Q: The target is a bacterial thioesterase, or possibly one domain of it: MSTLQTEIEIRFSDLDAYGHVNNATFFTYLETARVKLFQERFADLMQRGILFLVVEASCRYLKPIGLNDRLLIDIRTEKIGRSSFTLGYRMHNGADTTFAQAQTVMVCFDQKRQKPTELPEDFRLDLNSATESSPVPE

The starting binder is an antibody Fv: VH: QVQLVQSGAEVKKPGASVKVSCKAFGYTFTSYLIHWVRQAPGQGLEWVGWINPSYGVTNYAQKFQGRVTMTRDTSISTAYMELSRLRSDDTAVYYCARMDYHVLKLDIWGQGTMVTVSS VL: DIQMTQSPSSVSASVGDRVTIACRASESDGNDLNWYQQRPGKAPQLLIYAATKLQSGVPSRFSGSGSGTDFTLTINSLQPEDFATYYCQQNDFLGSTFGGGTKLEIK

In silico complex, binder last:
């Protein structure tokens, strides 16, 4: 299975009074990872009038993240529909620690019509590569 | 207890409008889509459209585009479907149902609202 | 728009029989295919979702199979309470389409 992966820098300002990353910040990290790994594709689609809206997000918190932890986020495509896709996320330290598991449901949206629209075929092919192929070099 | 409760039966003349309500109980109203599905007497199920209660975004079946308006009031957890310029073939039971975003299933249905259009 | 062709339109069977109902989509929507039971005078009730997954509280004699464009609902060991009409539904954010229905009559 091909896994898209990026590293997230933990900042002191991300921490609560107990020295742990605030749970709400986990969703910011998911967004950052999504943008880092899909940035060129998302920019291309936006110029074509196509946006992706997160209609649902969930996170299962397993272990706290502290300032000195290494944070990696793996992204995989879990489902591809006609107008939507689901991304799965694993937040981990690159070793034996998983901090969280998360999921976002994304809907393809026509900006001018303000309505859902089909996933562009070229983007669908990119998502299929993330679910079925050997690891893709970063 | 999770349920959807709809407004009562309506009798309308051709050319009129009808507005059906669907009130949600026992769950976070804004966390699910609300679909509207109708069934003419002795006939099958026909999708009318859906509304996203959180954003107010709608999507209508082409057949109803221009005649249907779906709205909601999140303060009372209620969705509405208004159908205008009624015809006799709009006579049907109108159901609301919620949709789970993850698996796209309609797991909870309202009891239905009979709308009769007759001259 | 996806067209859903459901067959047969009706079937008569005895208690204890195995019944199969077919549903064909004009194009694939992955496995976002649901099955519903509707008893006379009642709202539809979800039986199967994601083509093959049994909804909580539904008896195990119901099962769904298929993928892509061809799907089947199977009722093993038919019971008297299974007298109803059955609908398939292909569903996504673009829209939804139901099959024409299959009326199951108990002999």
């Amino acid at each position: 299975m091909s896994t898209l992966q990026t590293e997230i820098e933990i900042r002191f300002s991300d921490l609560d009074a107990y020295g742990h990353v605030n749970n709400a910040t986990f969703f910011t990290y998911l967004e950052t990872a999504r943008v880092k790994l899909f940035q060129e594709r998302f920019a291309d689609l936006m110029q074509r009038g196509i946006l992706f809206l997160v209609v649902e997000a969930s996170c299962r918190y397993l272990k706290p993240i502290g300032l000195n932890d290494r944070l990696l986020i793996d992204i995989r495509t879990e489902k591809i529909g006609r107008s939507s896709f689901t991304l799965g996320y694993r937040m981990h330290n690159g070793a034996d620690t998983t901090f969280a598991q998360a999921q976002t449901v994304m809907v393809c949206f026509d900006q001018k019509r303000q309505k859902p629209t089909e996933l562009p075929e070229d983007f669908r092919l990119d998502l299929n590569s993330a679910t079925e192929s050997s690891p893709v070099p970063e | 207890q999770v349920q959807l409760v709809q407004s009562g039966a309506e009798v309308k003349k051709p050319g009129a409008s009808v507005k059906v309500s669907c009130k949600a109980f026992g769950y976070t109203f804004t966390s699910y889509l609300i679909h509207w599905v109708r069934q003419a007497p002795g006939q099958g199920l026909e999708w009318v459209g859906w509304i996203n209660p959180s954003y107010g975004v709608t999507n209508y079946a082409q057949k109803f585009q221009g005649r249907v308006t779906m709205t909601r009031d999140t303060s009372i957890s209620t969705a509405y479907m208004e159908l205008s310029r009624l015809r006799s073939d709009d006579t049907a039971v109108y159901y609301c149902a919620r949709m789970d975003y993850h698996v796209l299933k309609l797991d909870i249905w309202g009891q239905g609202t009979m709308v009769t259009v007759s001259s | 728009d996806i067209q859903m062709t459901q067959s047969p339109s009706s079937v008569s069977a005895s208690v204890g029989d195995r019944v199969t109902i077919a549903c064909r989509a004009s194009e694939s929507d992955g496995n976002d295919l649901n099955w519903y039971q509707q008893r006379p005078g009642k709202a539809p009730q979800l039986l199967i979702y994601a083509a093959t997954k049994l909804q909580s509280g539904v008896p195990s004699r119901f099962s769904g199979s298929g993928s892509g464009t061809d799907f089947t609902l199977t009722i093993n060991s038919l019971q008297p309470e299974d007298f109803a009409t059955y609908y398939c539904q292909q569903n996504d954010f673009l829209g939804s389409t139901f099959g024409g229905g299959t009326k199951l009559e108990i002999k």

Where on the target does it sit?

A: On a patch of beta strands and adjoining loops. Structures and binding effects alike come from a prediction model here, with no laboratory measurement behind them. Numbering is sequential along each chain, and residues without a VH or VL label are the target's.

Q: The first step pairs VH H102W with VL F93L. Is that a stronger or weaker binder than the start?

A: A weaker one, by prediction. In the CDR3 loops, VH His102 rests against Glu56, and VL Phe93 against Ser84, Val107 and Pro116. The variant cannot be placed reliably, and neither substitution can be blamed alone. The start remains the parent sequence, the best so far.

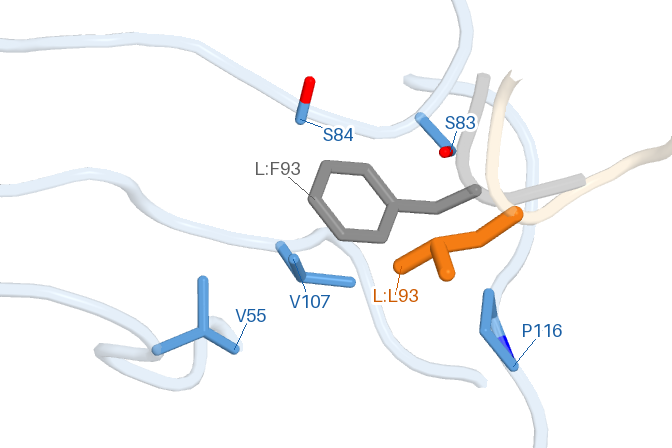
VL F93L near Ser84, Val107 and Pro116, with the old side chain gray, the new one orange and target residues blue. Here and below, any dashes link polar atoms that lie close in one sampled model; some don't hold up in repeat predictions, and the text doesn't count them.

Q: Would VH Y101M be expected to raise or lower binding?

A: Raise it, most likely. The CDR-H3 tyrosine touches Val55 and Glu56, while methionine touches just Val55. A flexible, nonpolar side chain may fit that valine better than a rigid ring. Y101M joins the parent sequence.

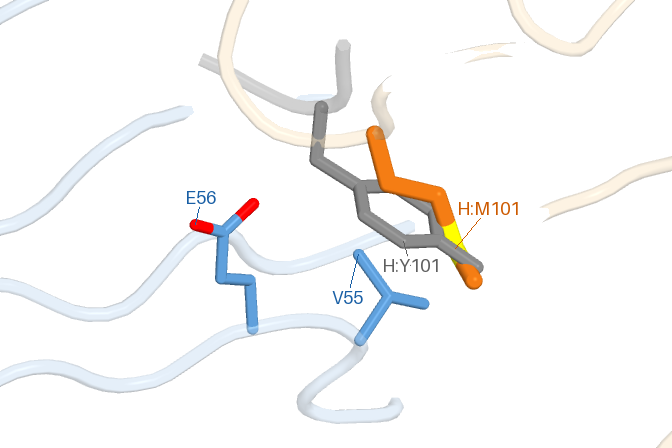
VH Y101M beside Val55 and Glu56.

Q: Does VH Y55K gain binding?

A: No, it is predicted to be neutral. Neither residue makes steady target contact from this CDR-H2 position. Elsewhere, VL Asp92 gains packing against Arg82 and VL Leu94 against Glu118, while VH His102 loses a contact with Val105. The substitution is not kept.

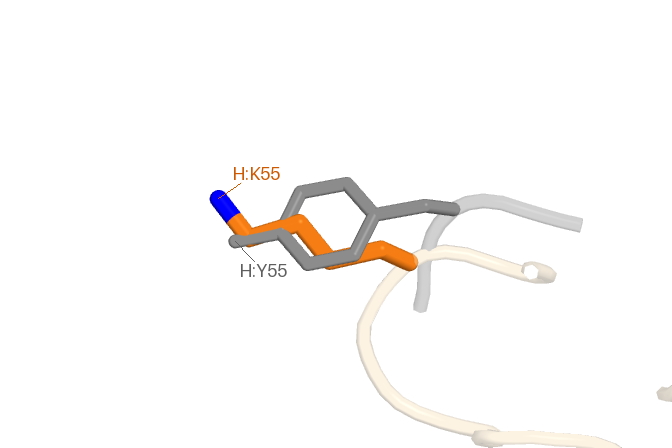
VH Y55K, with no target residue close enough to draw.

Q: In which direction does VH M101D push binding?

A: Sharply downward, in the model. Methionine lies against Val55, whereas the aspartate variant has no dependable placement. A carboxylate probably suits neither the nonpolar valine nor the acidic Glu56 next to it. Methionine stays.

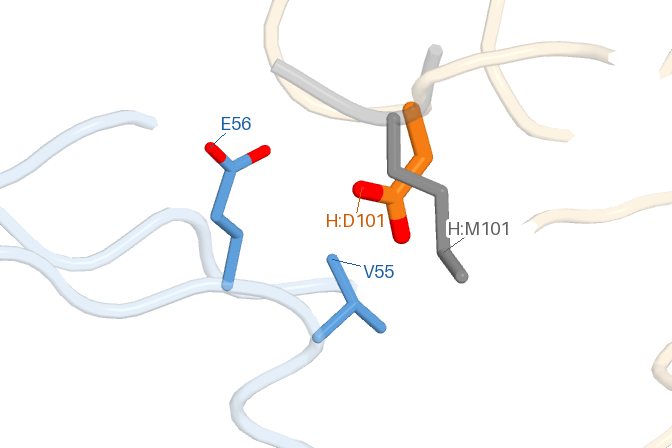
VH M101D laid onto the parent sequence's pose, near Val55 and Glu56.

Q: Is VH N59W with VL F93Y stronger or weaker than the parent sequence?

A: Far weaker, by prediction, so both are dropped. VH Asn59 in CDR-H2 has no steady contact, while VL Phe93 meets a largely nonpolar patch. Tryptophan's bulk or a buried tyrosine hydroxyl could be responsible, but no trustworthy complex emerges to distinguish them.

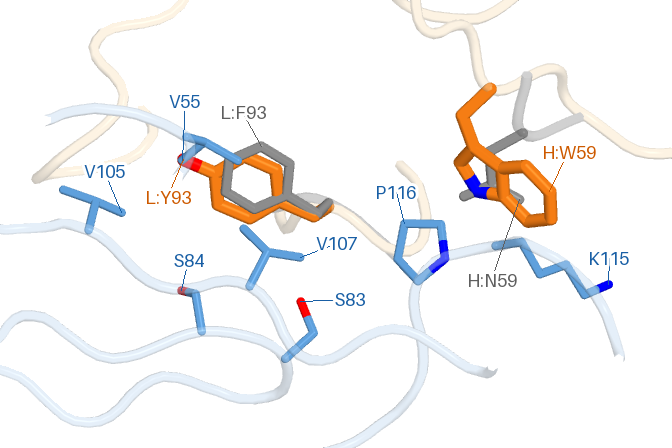
VL F93Y and VH N59W, with Ser84, Val107, Lys115 and Pro116.

Q: Would VL D29E with VL D32Q raise or lower binding?

A: The prediction is a steep drop. These CDR-L1 aspartates form salt bridges, VL Asp29 with Arg82 and VL Asp32 with Lys79. Glutamate lengthens the first and glutamine neutralizes the second, which may upset that pairing, though the new contacts are uncertain. Both aspartates stay.

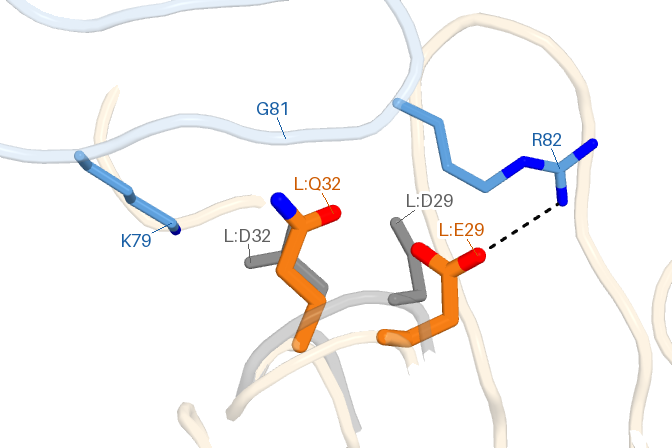
VL D29E and VL D32Q near Lys79 and Arg82.

Q: Is VH W50F with VH H102K a gain-of-binding variant?

A: No, computed binding is about level. In CDR-H2, the smaller phenylalanine loses tryptophan's contact with Pro116. VH Lys102 keeps histidine's contact with Glu56 and hydrogen bond to Gln103, but not its contact with Val105. VL Phe93 now reaches Val55, perhaps compensating. The parent sequence stands.

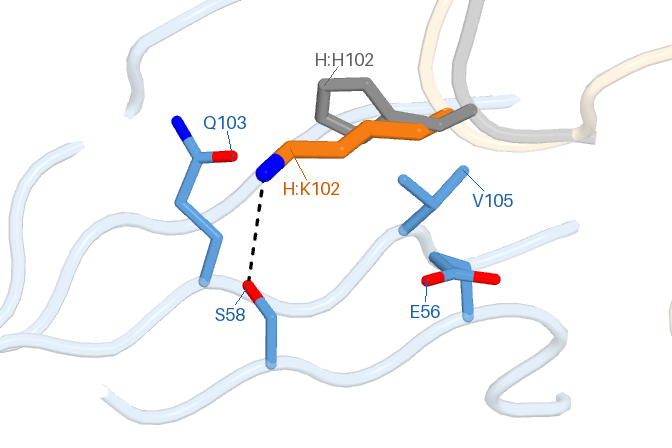
VH H102K among Glu56, Gln103 and Val105.

Q: Which way does VL G95D move binding?

A: Nowhere; the prediction stays put. The CDR-L3 glycine only grazes Arg82, and aspartate forms a salt bridge with it. However, VL Asp29 loses its own bridge to that arginine, so one partner seems simply to replace another. Added packing by VL Asp92 and VL Leu94 brings no evident benefit, and glycine stays.

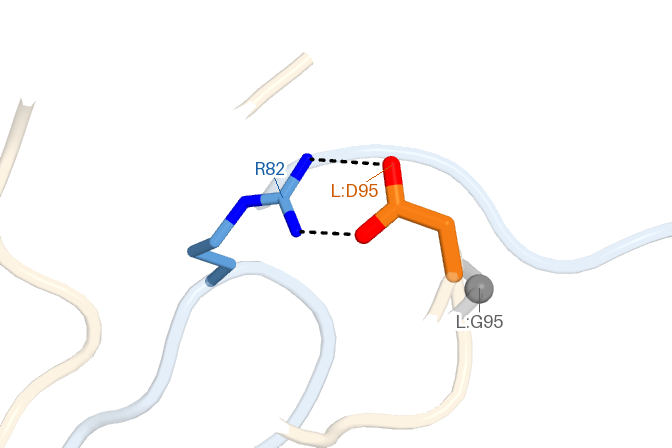
VL G95D beside Arg82.

Q: Do VH H102R and VL N91L make a stronger or weaker binder?

A: Neither; predicted binding is equivalent, and they are not kept. Arginine still touches Glu56, without a salt bridge, and gives up histidine's contacts with Gln103 and Val105. VL position 91 in CDR-L3 has no steady contact either way, while VL Asp92 gains packing against Arg82. The contacts do not clearly explain why the losses cost so little.

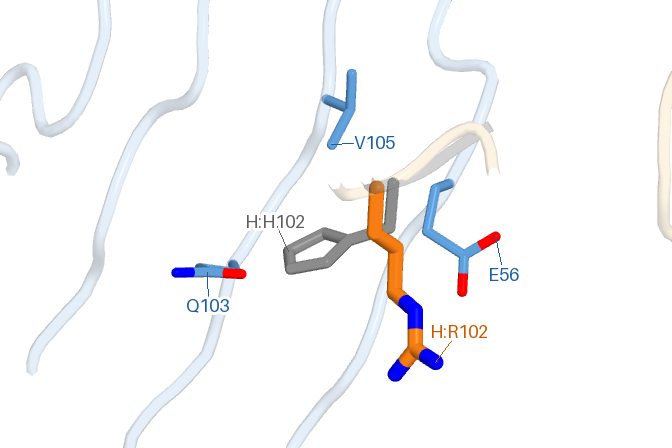
VH H102R with Glu56, Gln103 and Val105.

Q: Should VH D100T with VH M101W raise or lower binding?

A: Lower it, the model suggests. VH Asp100 sits near the like-charged Glu56, so threonine might ease repulsion, but tryptophan may be too bulky where methionine meets Val55. The variant has no reliable bound structure, and the two effects cannot be separated. Neither is carried forward.

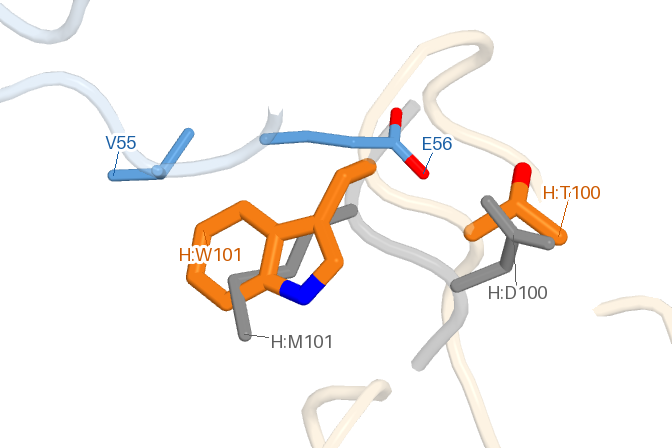
VH M101W and VH D100T near Val55 and Glu56.

Q: Does VL D92Y count as a gain?

A: No, it is predicted to lose heavily and is set aside. The CDR-L3 aspartate forms a salt bridge with Arg82, which a large, neutral tyrosine cannot reproduce. That is a plausible cause, although the variant's position on the target is unresolved.

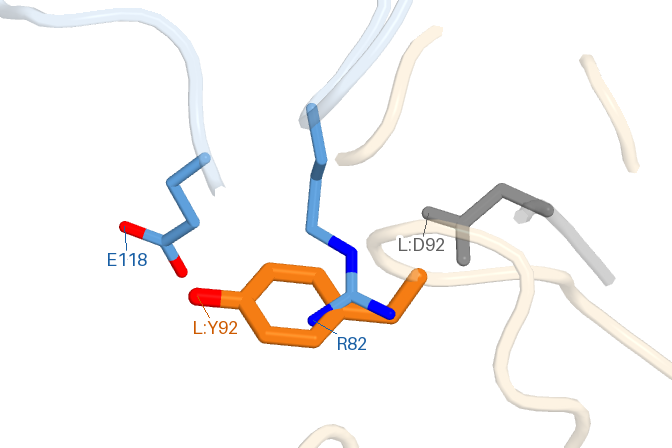
VL D92Y laid onto the parent sequence's pose, near Arg82 and Glu118.

Q: In which direction does VH V57I push binding?

A: Upward, by prediction. Both CDR-H2 residues lie against Phe109, and isoleucine's extra carbon may fill that space better. VH Tyr55 also gains a hydrogen bond to the Val54 backbone, and VL Phe93 reaches Val55, suggesting a snugger fit overall. V57I enters the parent sequence.

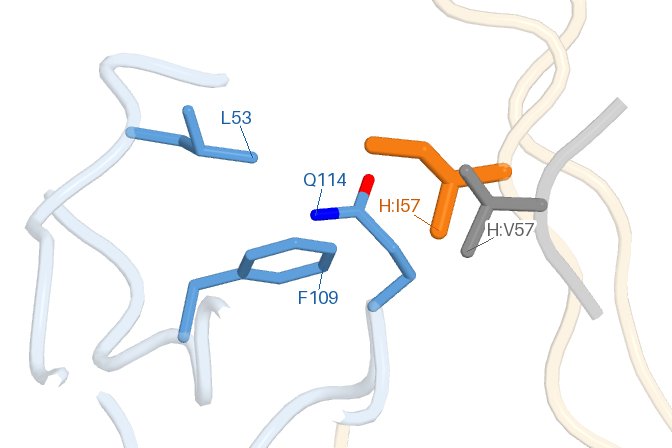
VH V57I with Leu53, Phe109 and Gln114.

Q: Is the VL L94P variant stronger or weaker?

A: Much weaker, as modelled. This CDR-L3 leucine nestles among the target's Arg82, Ser83, Pro116 and Thr117. Proline is shorter and constrains the backbone, so it may both lose packing and distort the loop. No convincing complex results, and leucine stays.

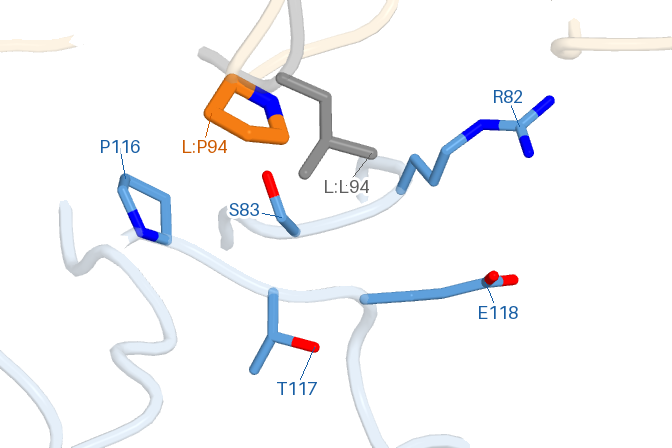
VL L94P among Arg82, Ser83, Pro116 and Thr117.

Q: Would VH N52L with VH H102W be expected to raise or lower binding?

A: Raise it, most likely. In the current parent sequence, VH His102 touches Glu56 and makes a backbone hydrogen bond to it. Tryptophan also hydrogen bonds to Glu56, and spreads across Glu56, Ala57, Ser58, Gln103 and Val105. In CDR-H2, asparagine only brushes Val55, and leucine brushes Leu53 as well. The broad ring looks the likelier contributor, though this step does not isolate it. That casts suspicion on VL F93L in the first step, but the backgrounds differ. Both new substitutions are kept.

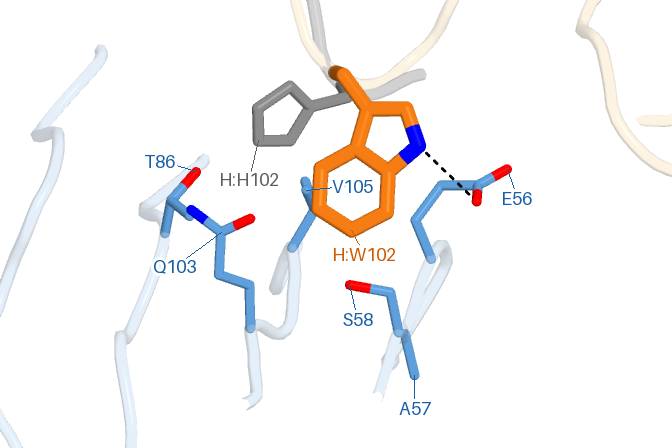
VH H102W with Glu56, Ala57, Ser58, Gln103 and Val105.

Q: Does VL D29V gain binding?

A: No, its computed effect is neutral, and it is not kept. Valine loses aspartate's packing and salt bridge with Arg82, so these appear dispensable, perhaps because VL Asp92 still pairs with the arginine.

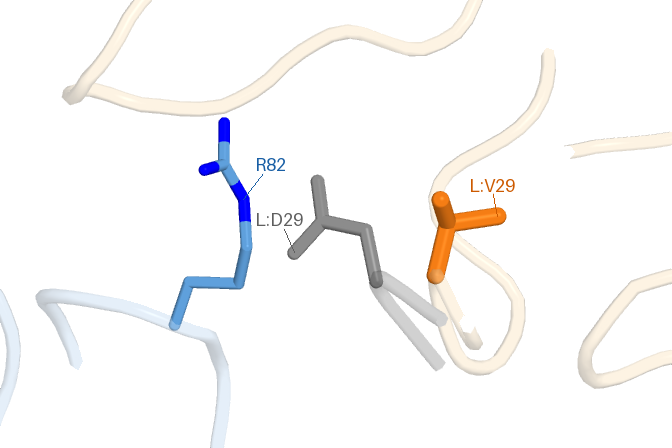
VL D29V beside Arg82.

Q: Which way do VL E27D and VL L94W move binding?

A: Far downward, in the prediction. In CDR-L1, VL Glu27 has no steady contact, whereas aspartate bridges to Arg82. Tryptophan keeps leucine's contacts with Arg82 and Ser83 but loses Pro116 and Thr117. VL Asp92 trades its Arg82 bridge for a hydrogen bond to Ser83, and VH Thr58 loses a hydrogen bond to Lys115. The large ring may displace the antibody, or the new aspartate may compete for Arg82. Neither is kept.

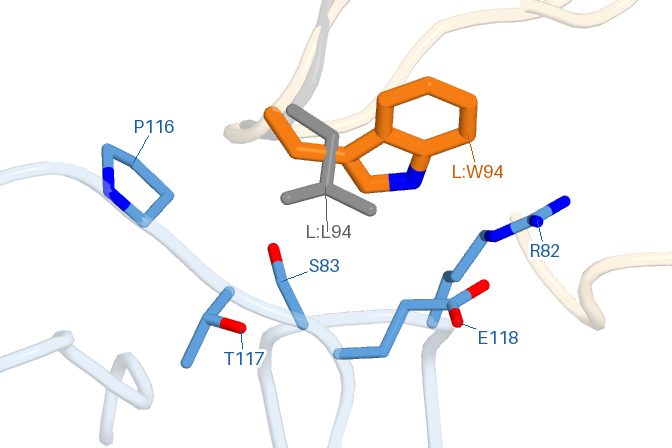
VL L94W with Arg82, Ser83, Pro116 and Thr117.

Q: Which design ranks best overall?

A: The one carrying VH N52L, V57I, Y101M and H102W, with VL unchanged. Its predicted binding is far better than the start's, with moderate confidence in the modelled interface. Its sequence is: VH: QVQLVQSGAEVKKPGASVKVSCKAFGYTFTSYLIHWVRQAPGQGLEWVGWILPSYGITNYAQKFQGRVTMTRDTSISTAYMELSRLRSDDTAVYYCARMDMWVLKLDIWGQGTMVTVSS VL: DIQMTQSPSSVSASVGDRVTIACRASESDGNDLNWYQQRPGKAPQLLIYAATKLQSGVPSRFSGSGSGTDFTLTINSLQPEDFATYYCQQNDFLGSTFGGGTKLEIK

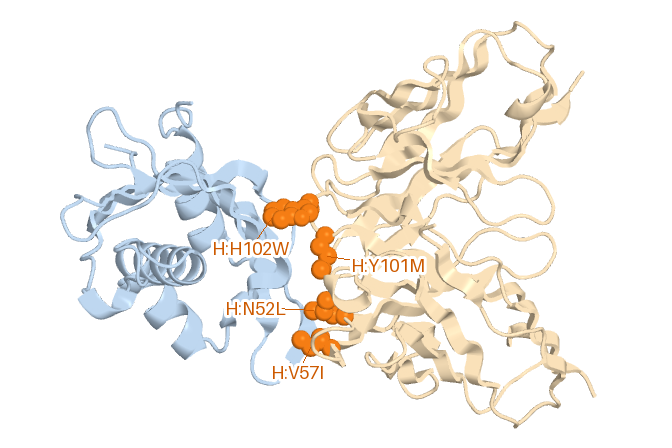
The whole final complex, with the target pale blue, the binder pale orange and side chains that differ from the start as orange spheres.

Q: What does this target want from a binder?

A: The predictions favor well-fitted, largely nonpolar side chains along the strands: VH Ile57 against Phe109, flexible VH Met101 against Val55, and broad VH Trp102 over Glu56 and its neighbors, accompanied by VH Leu52. VL Phe93 and VL Leu94 cover the area around Pro116, and VH Thr58 hydrogen bonds to Lys115. The target's basic residues are best met by aspartates, VL Asp92 for Arg82 and probably VL Asp32 for Lys79, while further acidic partners for Arg82 seem to add little. The predictions argue against aspartate at VH 101, tyrosine at VL 92 and proline at VL 94. Less certainly, since the evidence comes from paired substitutions, they also disfavor replacing VL Phe93 or placing tryptophan at VH 59, VH 101 or VL 94.